Mutating a minibinder against phosphoglycolate phosphatase

The target is phosphoglycolate phosphatase from Alphaproteobacteria.

Target sequence: MRAVVFDLDGTLVDSVAAIADIGNTLVGELGLAPLCLDEARGYIGNGAAKFVERALAARGRTPTGADLHIHVERFETLYAAAPGDANRPFPGVEATLRLLKARGVALGLCTNKPGAPTTNLLAALGWSELFAAVVTGDTLAQKKPDPAPLHHCARLLGHAAAGGHIAYVGDSEVDAATAEAAGAPFLLYTEGYRKAPVEALPHRAAFSDYGRLPELLDALFVDLAETR

Starting binder sequence: RRRSDDDDDEAYVEFLRAFLAFFRALREAAALAARGLSSSRDLRELRRSQRFLEAFDDDDDDIEIFREYLRRNSGLADELLRRSGFH

Predicted structure:
Amino acid sequence: MRAVVFDLDGTLVDSVAAIADIGNTLVGELGLAPLCLDEARGYIGNGAAKFVERALAARGRTPTGADLHIHVERFETLYAAAPGDANRPFPGVEATLRLLKARGVALGLCTNKPGAPTTNLLAALGWSELFAAVVTGDTLAQKKPDPAPLHHCARLLGHAAAGGHIAYVGDSEVDAATAEAAGAPFLLYTEGYRKAPVEALPHRAAFSDYGRLPELLDALFVDLAETR
Amino acid sequence: RRRSDDDDDEAYVEFLRAFLAFFRALREAAALAARGLSSSRDLRELRRSQRFLEAFDDDDDDIEIFREYLRRNSGLADELLRRSGFH
């Protein structure tokens, strides 16, 4: 049986506006000017603490230790309480996920996003039942680019990450590194939050149109079966 | 975010390539070691990429999450190299 594991932010959903809203609530509580979307986009990818640190530094504030922790906790509280409805699927994502599921492909989710925001997002989009396995930033002690979250997600789907039965779909350097460390075939979505050139990231295929993903997966799994 | 230029982009890409090579080589070497085997190609790549990453002198925030993971795995890399006589 085939399975596909997806990253969430930057791969399935455009979450920049949702995260910017939360960051701007925090900076506004501190009397600081709001971030523009380009700034917020640039600060996403390394977790909540790094986002908060970057946002505050952009406004002349460099708290450390316990002071930074207070602001990170506030951000995480705001994030966990936020409805998931500001997250927008990239074009073609929902149709593609439902097509793959209808074809008997098992779907997994492997994200560094915390559990509560992930649950809220899935509920808001009506996706709570789409994924047979969900691994979030709270599921294990390890986060991507450690391969353990992807290994765990694969195991929940009844597979090993290396072995030709799972494809990993992501958008960023963190995803490419996760797949490489796990030995999983990687498909790169190019319209997310990647900073490095496509050519710098090992991948089996790259795509910008979700309508192409089912064909790419079919070709990939044929190739993997033929190289046994 | 710091403003990117050609030198910053090249350094980031070089770091990423070494990081990816390190963890590919680490995964392959660990898998063979679990079977009592080794690959000179994988061990050379592991040593070369580790040396590059250790010498990489850049405090770029974009690489911090990768450095954290590298630190967690440097002991295993050292052990595999030592066990196979590469040091």

All structures and binding effects here are computed estimates that experiments would have to confirm.

(1) Q: Does the F66K variant gain or lose affinity against the starting design, our first reference? A: It is predicted to lose a great deal. Binder Phe66, in helix 3, rests against target Pro145, Glu173 and Val174, whereas the lysine variant has no reliable bound position. Proline and valine offer a nonpolar surface, which probably suits an aromatic ring better than a charged side chain, even with a glutamate nearby.

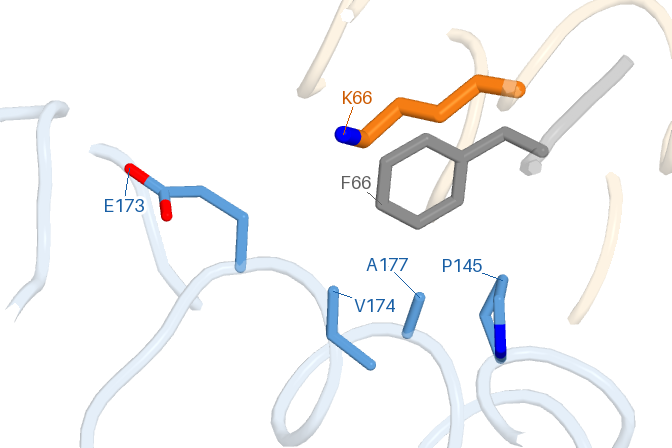
F66K beside target Pro145, Glu173, Val174 and Ala177, with the old side chain gray, the new one orange and target residues blue. The close-ups each come from a single predicted structure, whose polar contacts are dashed; the text follows the consensus of the predictions, so the two can differ.

(2) Q: Is the Y12A variant predicted to be the better binder? A: No, it is predicted to be worse. Binder Tyr12, in helix 1, lies against target Glu173 and Ala196. With alanine, the binder's placement becomes uncertain, perhaps because a methyl group cannot cover the same surface.

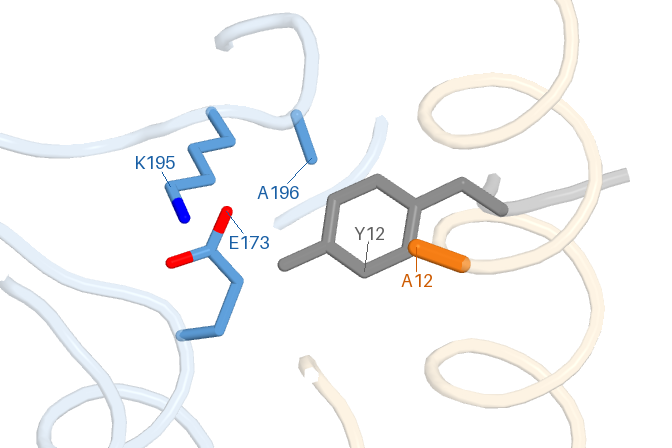
Y12A with target Glu173, Lys195 and Ala196.

(3) Q: Is the R27Y variant worth synthesizing for tighter binding? A: No, it is expected to bind worse. Binder Arg27, in helix 1, hydrogen-bonds to the backbone of target Glu180 and leans on Ala182 and Gly183. Tyrosine only grazes target Ala181 and Ala182, suggesting that its rigid ring cannot reproduce arginine's reach and bonding geometry.

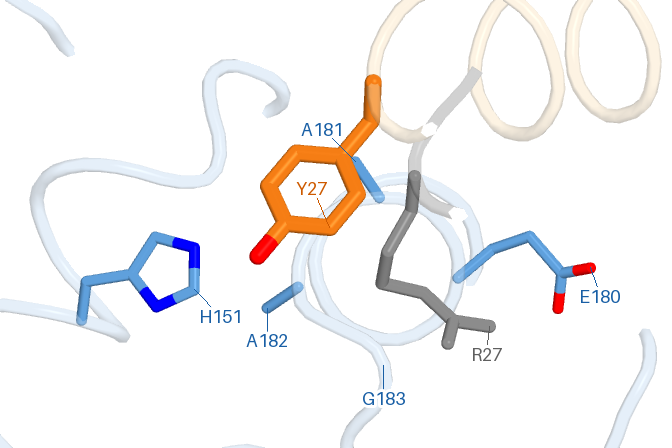
R27Y with target His151, Glu180, Ala181, Ala182 and Gly183.

(4) Q: Is the I65S variant a weaker or stronger partner for the target? A: Much weaker, the prediction says. Binder Ile65, in helix 3, only brushes target Asn46 and Pro145, yet the serine variant cannot be placed with confidence. Such light contacts do not explain so large a loss, though isoleucine may help support the binder's own fold.

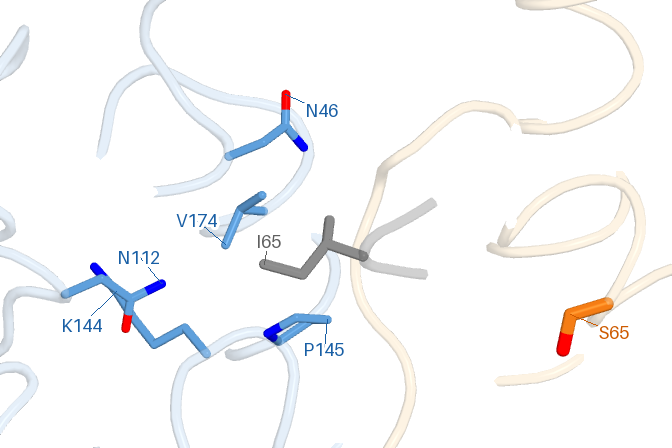
I65S, laid onto the earlier design's pose, with target Asn46, Asn112, Lys144, Pro145 and Val174.

(5) Q: Should I worry about what R1E does to binding? A: No, predicted binding stays about the same. Binder Arg1, in the N-terminal loop, just skims target Lys195, and glutamate makes no lasting contact. There seems to be little here for a charge reversal to disturb, and the mutation is not kept.

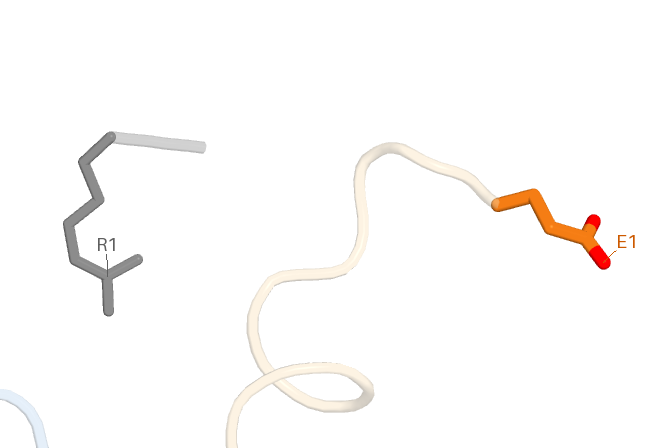
R1E, with the old binder laid onto the new pose and no target residue close enough to draw.

(6) Q: Does the E64D variant gain or lose affinity? A: Neither; computed affinity is about unchanged. Binder Glu64, in helix 3, has no stable partner on the target, while the shorter aspartate forms a salt bridge with target Lys50. Binder Arg72 also pairs with target Asp146, but binder Val13 and Tyr69 lose their contacts with target Pro197 and Pro145, respectively. Gains and losses may cancel, and the reference stands.

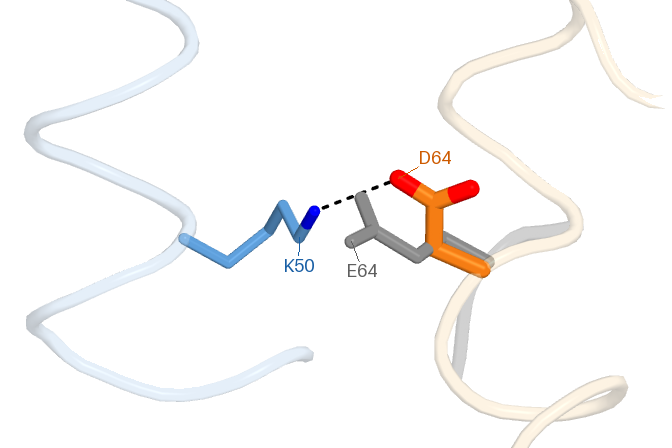
E64D with target Lys50.

(7) Q: Is the R27V variant predicted to bind better than the reference? A: No, far worse. Binder Arg27 reaches the backbone of target Glu180, but with valine no dependable complex emerges. Valine is short, fits helices poorly and has no side-chain hydrogen-bond donor, any of which could contribute.

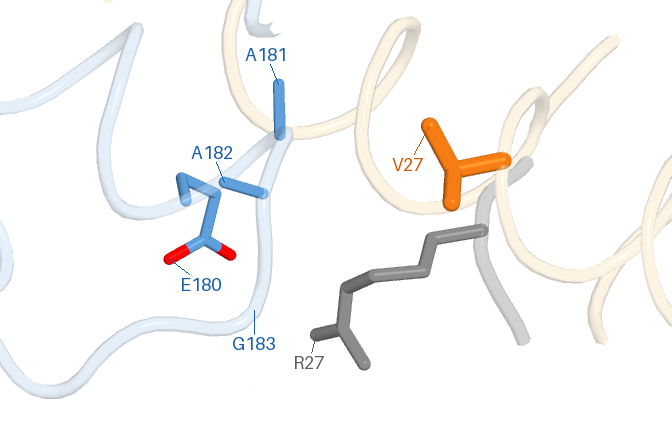
R27V with target Glu180, Ala181, Ala182 and Gly183.

(8) Q: Is the Y69K variant worth making if I want tighter binding? A: No, its modelled binding is worse. Binder Tyr69, in helix 3, covers target loop residues Pro145, Asp146 and Pro147, and lysine leaves the bound arrangement in doubt. A broad ring against the prolines probably offers more than a positive charge near the aspartate.

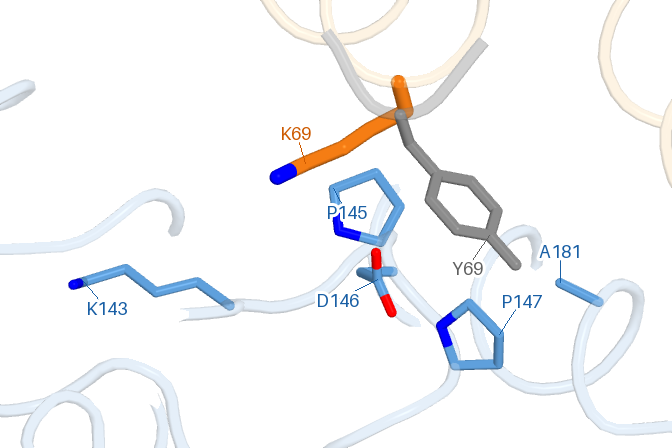
Y69K with target Lys143, Pro145, Asp146, Pro147 and Ala181.

(9) Q: Is the F19S variant a weaker or stronger partner? A: Much stronger by prediction, and it becomes the reference. Binder Phe19, in helix 1, sits against target Ala177, while serine makes no persistent contact. Binder Phe23 now settles onto target Ala177 and Glu180, although binder Tyr12 leaves target Ala196 and binder Val13 leaves target Pro197 and Ala200. Removing the bulky ring may let the helix seat better, so the benefit looks indirect.

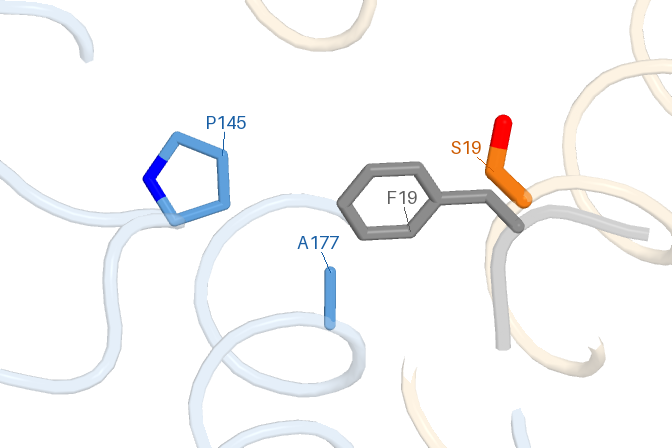
F19S with target Pro145 and Ala177.

(10) Q: If we add R27Q, does the binder hold onto the target any differently? A: Yes, its predicted hold is far weaker than that of the F19S reference. At binder position 27, glutamine lies against target Ala181, Ala182 and Gly183 but lacks arginine's hydrogen bond to the Glu180 backbone. Together with the tyrosine and valine results, this suggests that the bond matters and that simple contact cannot replace it.

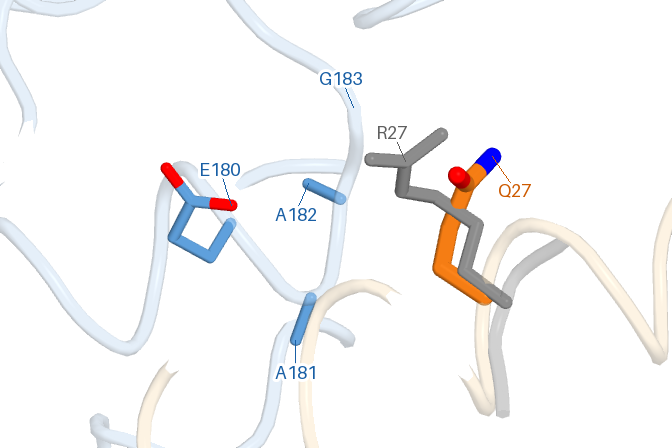
R27Q with target Glu180, Ala181, Ala182 and Gly183.

(11) Q: Should I worry about what L20F does to binding? A: No, it is predicted to enhance it, making F19S+L20F the reference. Binder Leu20, in helix 1, meets target Ala176, Ala177, Glu180 and Pro202. Phenylalanine keeps these contacts and adds target Leu201, apparently filling this largely nonpolar patch more fully. Binder Tyr12 and Val13 also regain target Ala196 and Ala200, respectively.

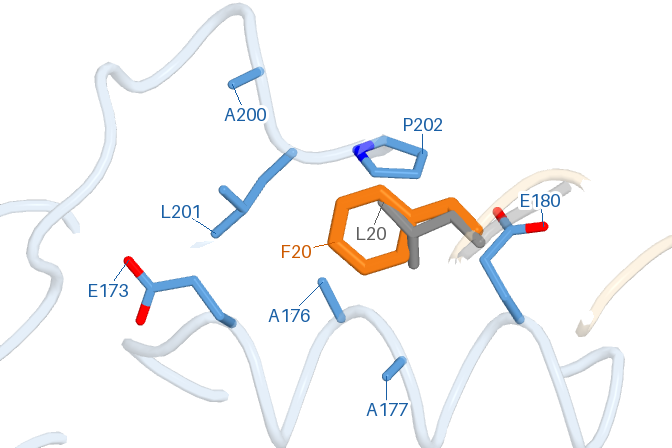
L20F with target Glu173, Ala176, Ala177, Glu180, Ala200, Leu201 and Pro202.

(12) Q: Does the D60S variant gain or lose affinity? A: Neither; expected affinity is about the same, and the reference stays. Binder position 60 lies in a loop where neither aspartate nor serine steadily engages the target, which probably explains the tolerance.

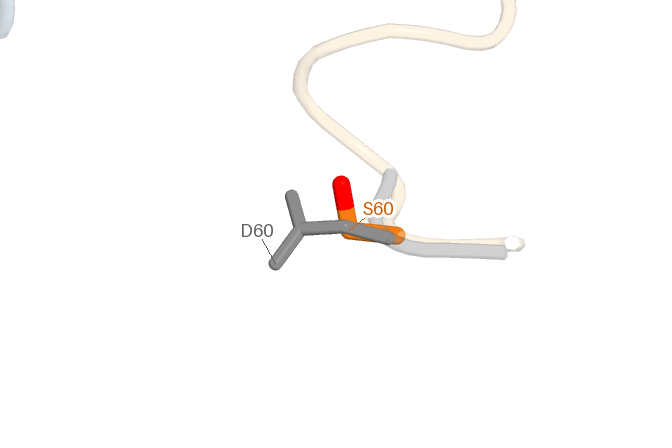
D60S, with no target residue close enough to draw.

(13) Q: Is the F23A variant predicted to be the better binder? A: Yes, and F19S+L20F+F23A becomes the reference. Binder Phe23, in helix 1, touches target Ala177, Glu180 and Ala181, and alanine retains Glu180 and Ala181. Binder Asp61 gains a backbone hydrogen bond to target Asn46, along with packing and a salt bridge to Lys50. Meanwhile, binder Phe20 loses target Glu180 and binder Ile65 loses target Asn46. The smaller side chain may allow a shift that improves helix 3's polar contacts.

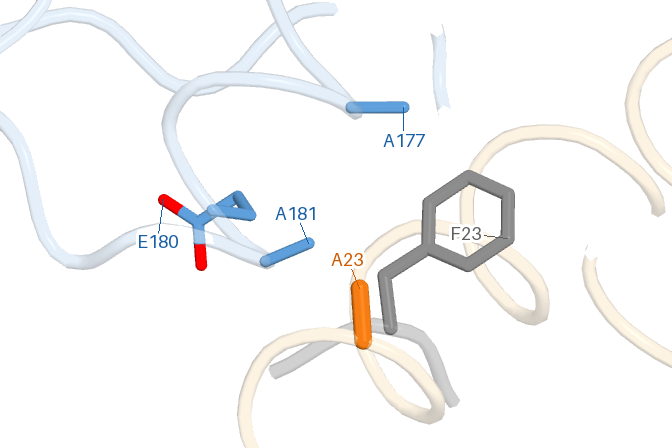
F23A with target Ala177, Glu180 and Ala181.

(14) Q: Is the D7E variant worth synthesizing for tighter binding? A: Probably not; computed binding looks unchanged, and the mutation is not kept. Neither acid at binder position 7, in helix 1, stays in touch with the target. Elsewhere, binder Asp61 trades its contacts with target Asn46 and Lys50 for a backbone hydrogen bond to Arg54, and binder Ile65 regains target Asn46, a seemingly even exchange.

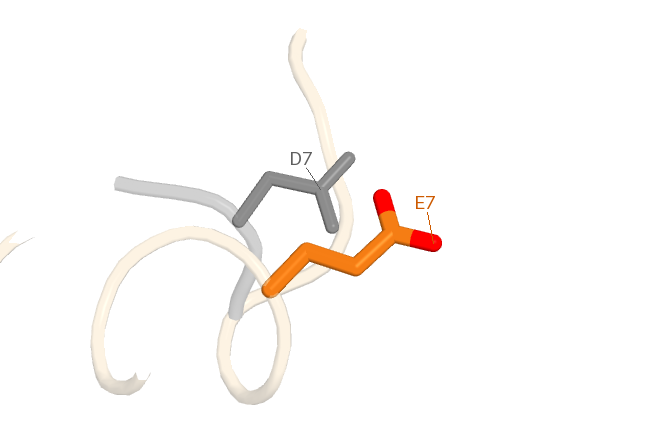
D7E, with no target residue close enough to draw.

(15) Q: On the current reference, does E64D make a weaker or stronger partner? A: Neither, according to the prediction, so it is left out. Unlike binder Glu64, the aspartate touches target Lys50 and forms a salt bridge with it. Charge pairs often add little because both groups must shed water to meet, which could explain why this mutation is neutral in both backgrounds.

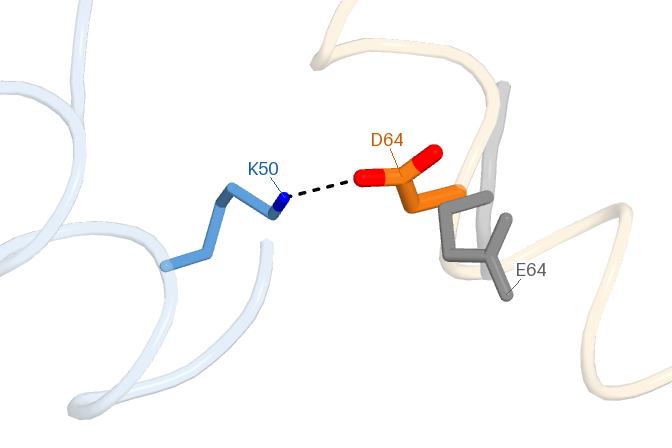
E64D with target Lys50.

The best design overall is F19S+L20F+F23A, predicted to bind far better than the start and with a confidently modelled interface.

Final binder sequence: RRRSDDDDDEAYVEFLRASFAFARALREAAALAARGLSSSRDLRELRRSQRFLEAFDDDDDDIEIFREYLRRNSGLADELLRRSGFH

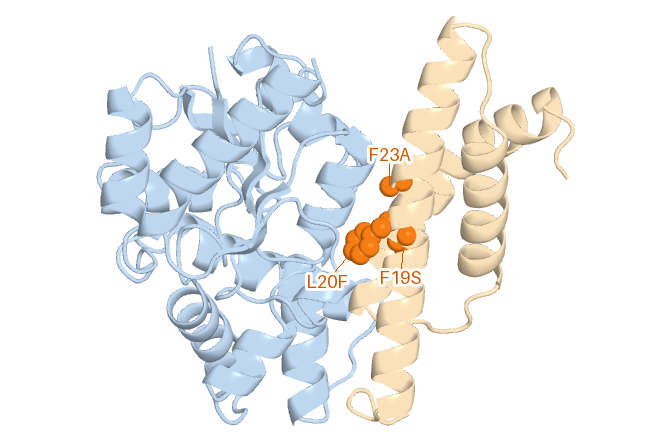
The whole final complex, with the target pale blue, the binder pale orange and side chains that differ from the start as orange spheres.

What does this target want from a binder? On binder helix 1, the predictions favor small side chains at positions 19 and 23, near the alanine-rich target helix around Ala177 and Ala181. They favor a large nonpolar ring at position 20, reaching target Leu201 and Pro202, and arginine at 27, bonded to the backbone of target Glu180. On helix 3, they favor aromatic Phe66 and Tyr69 around target Pro145. Binder Asp61 and Asp62 add modelled salt bridges to the target's Lys50, Arg54 and Lys195, though neither aspartate is tested by mutation.

The predictions argue against lysine at binder position 66 or 69, against trimming Tyr12 to alanine or Ile65 to serine, and against tyrosine, valine or glutamine in place of Arg27. The mutations tried at binder positions 1, 7, 60 and 64 bring no predicted gain, even where they add a salt bridge.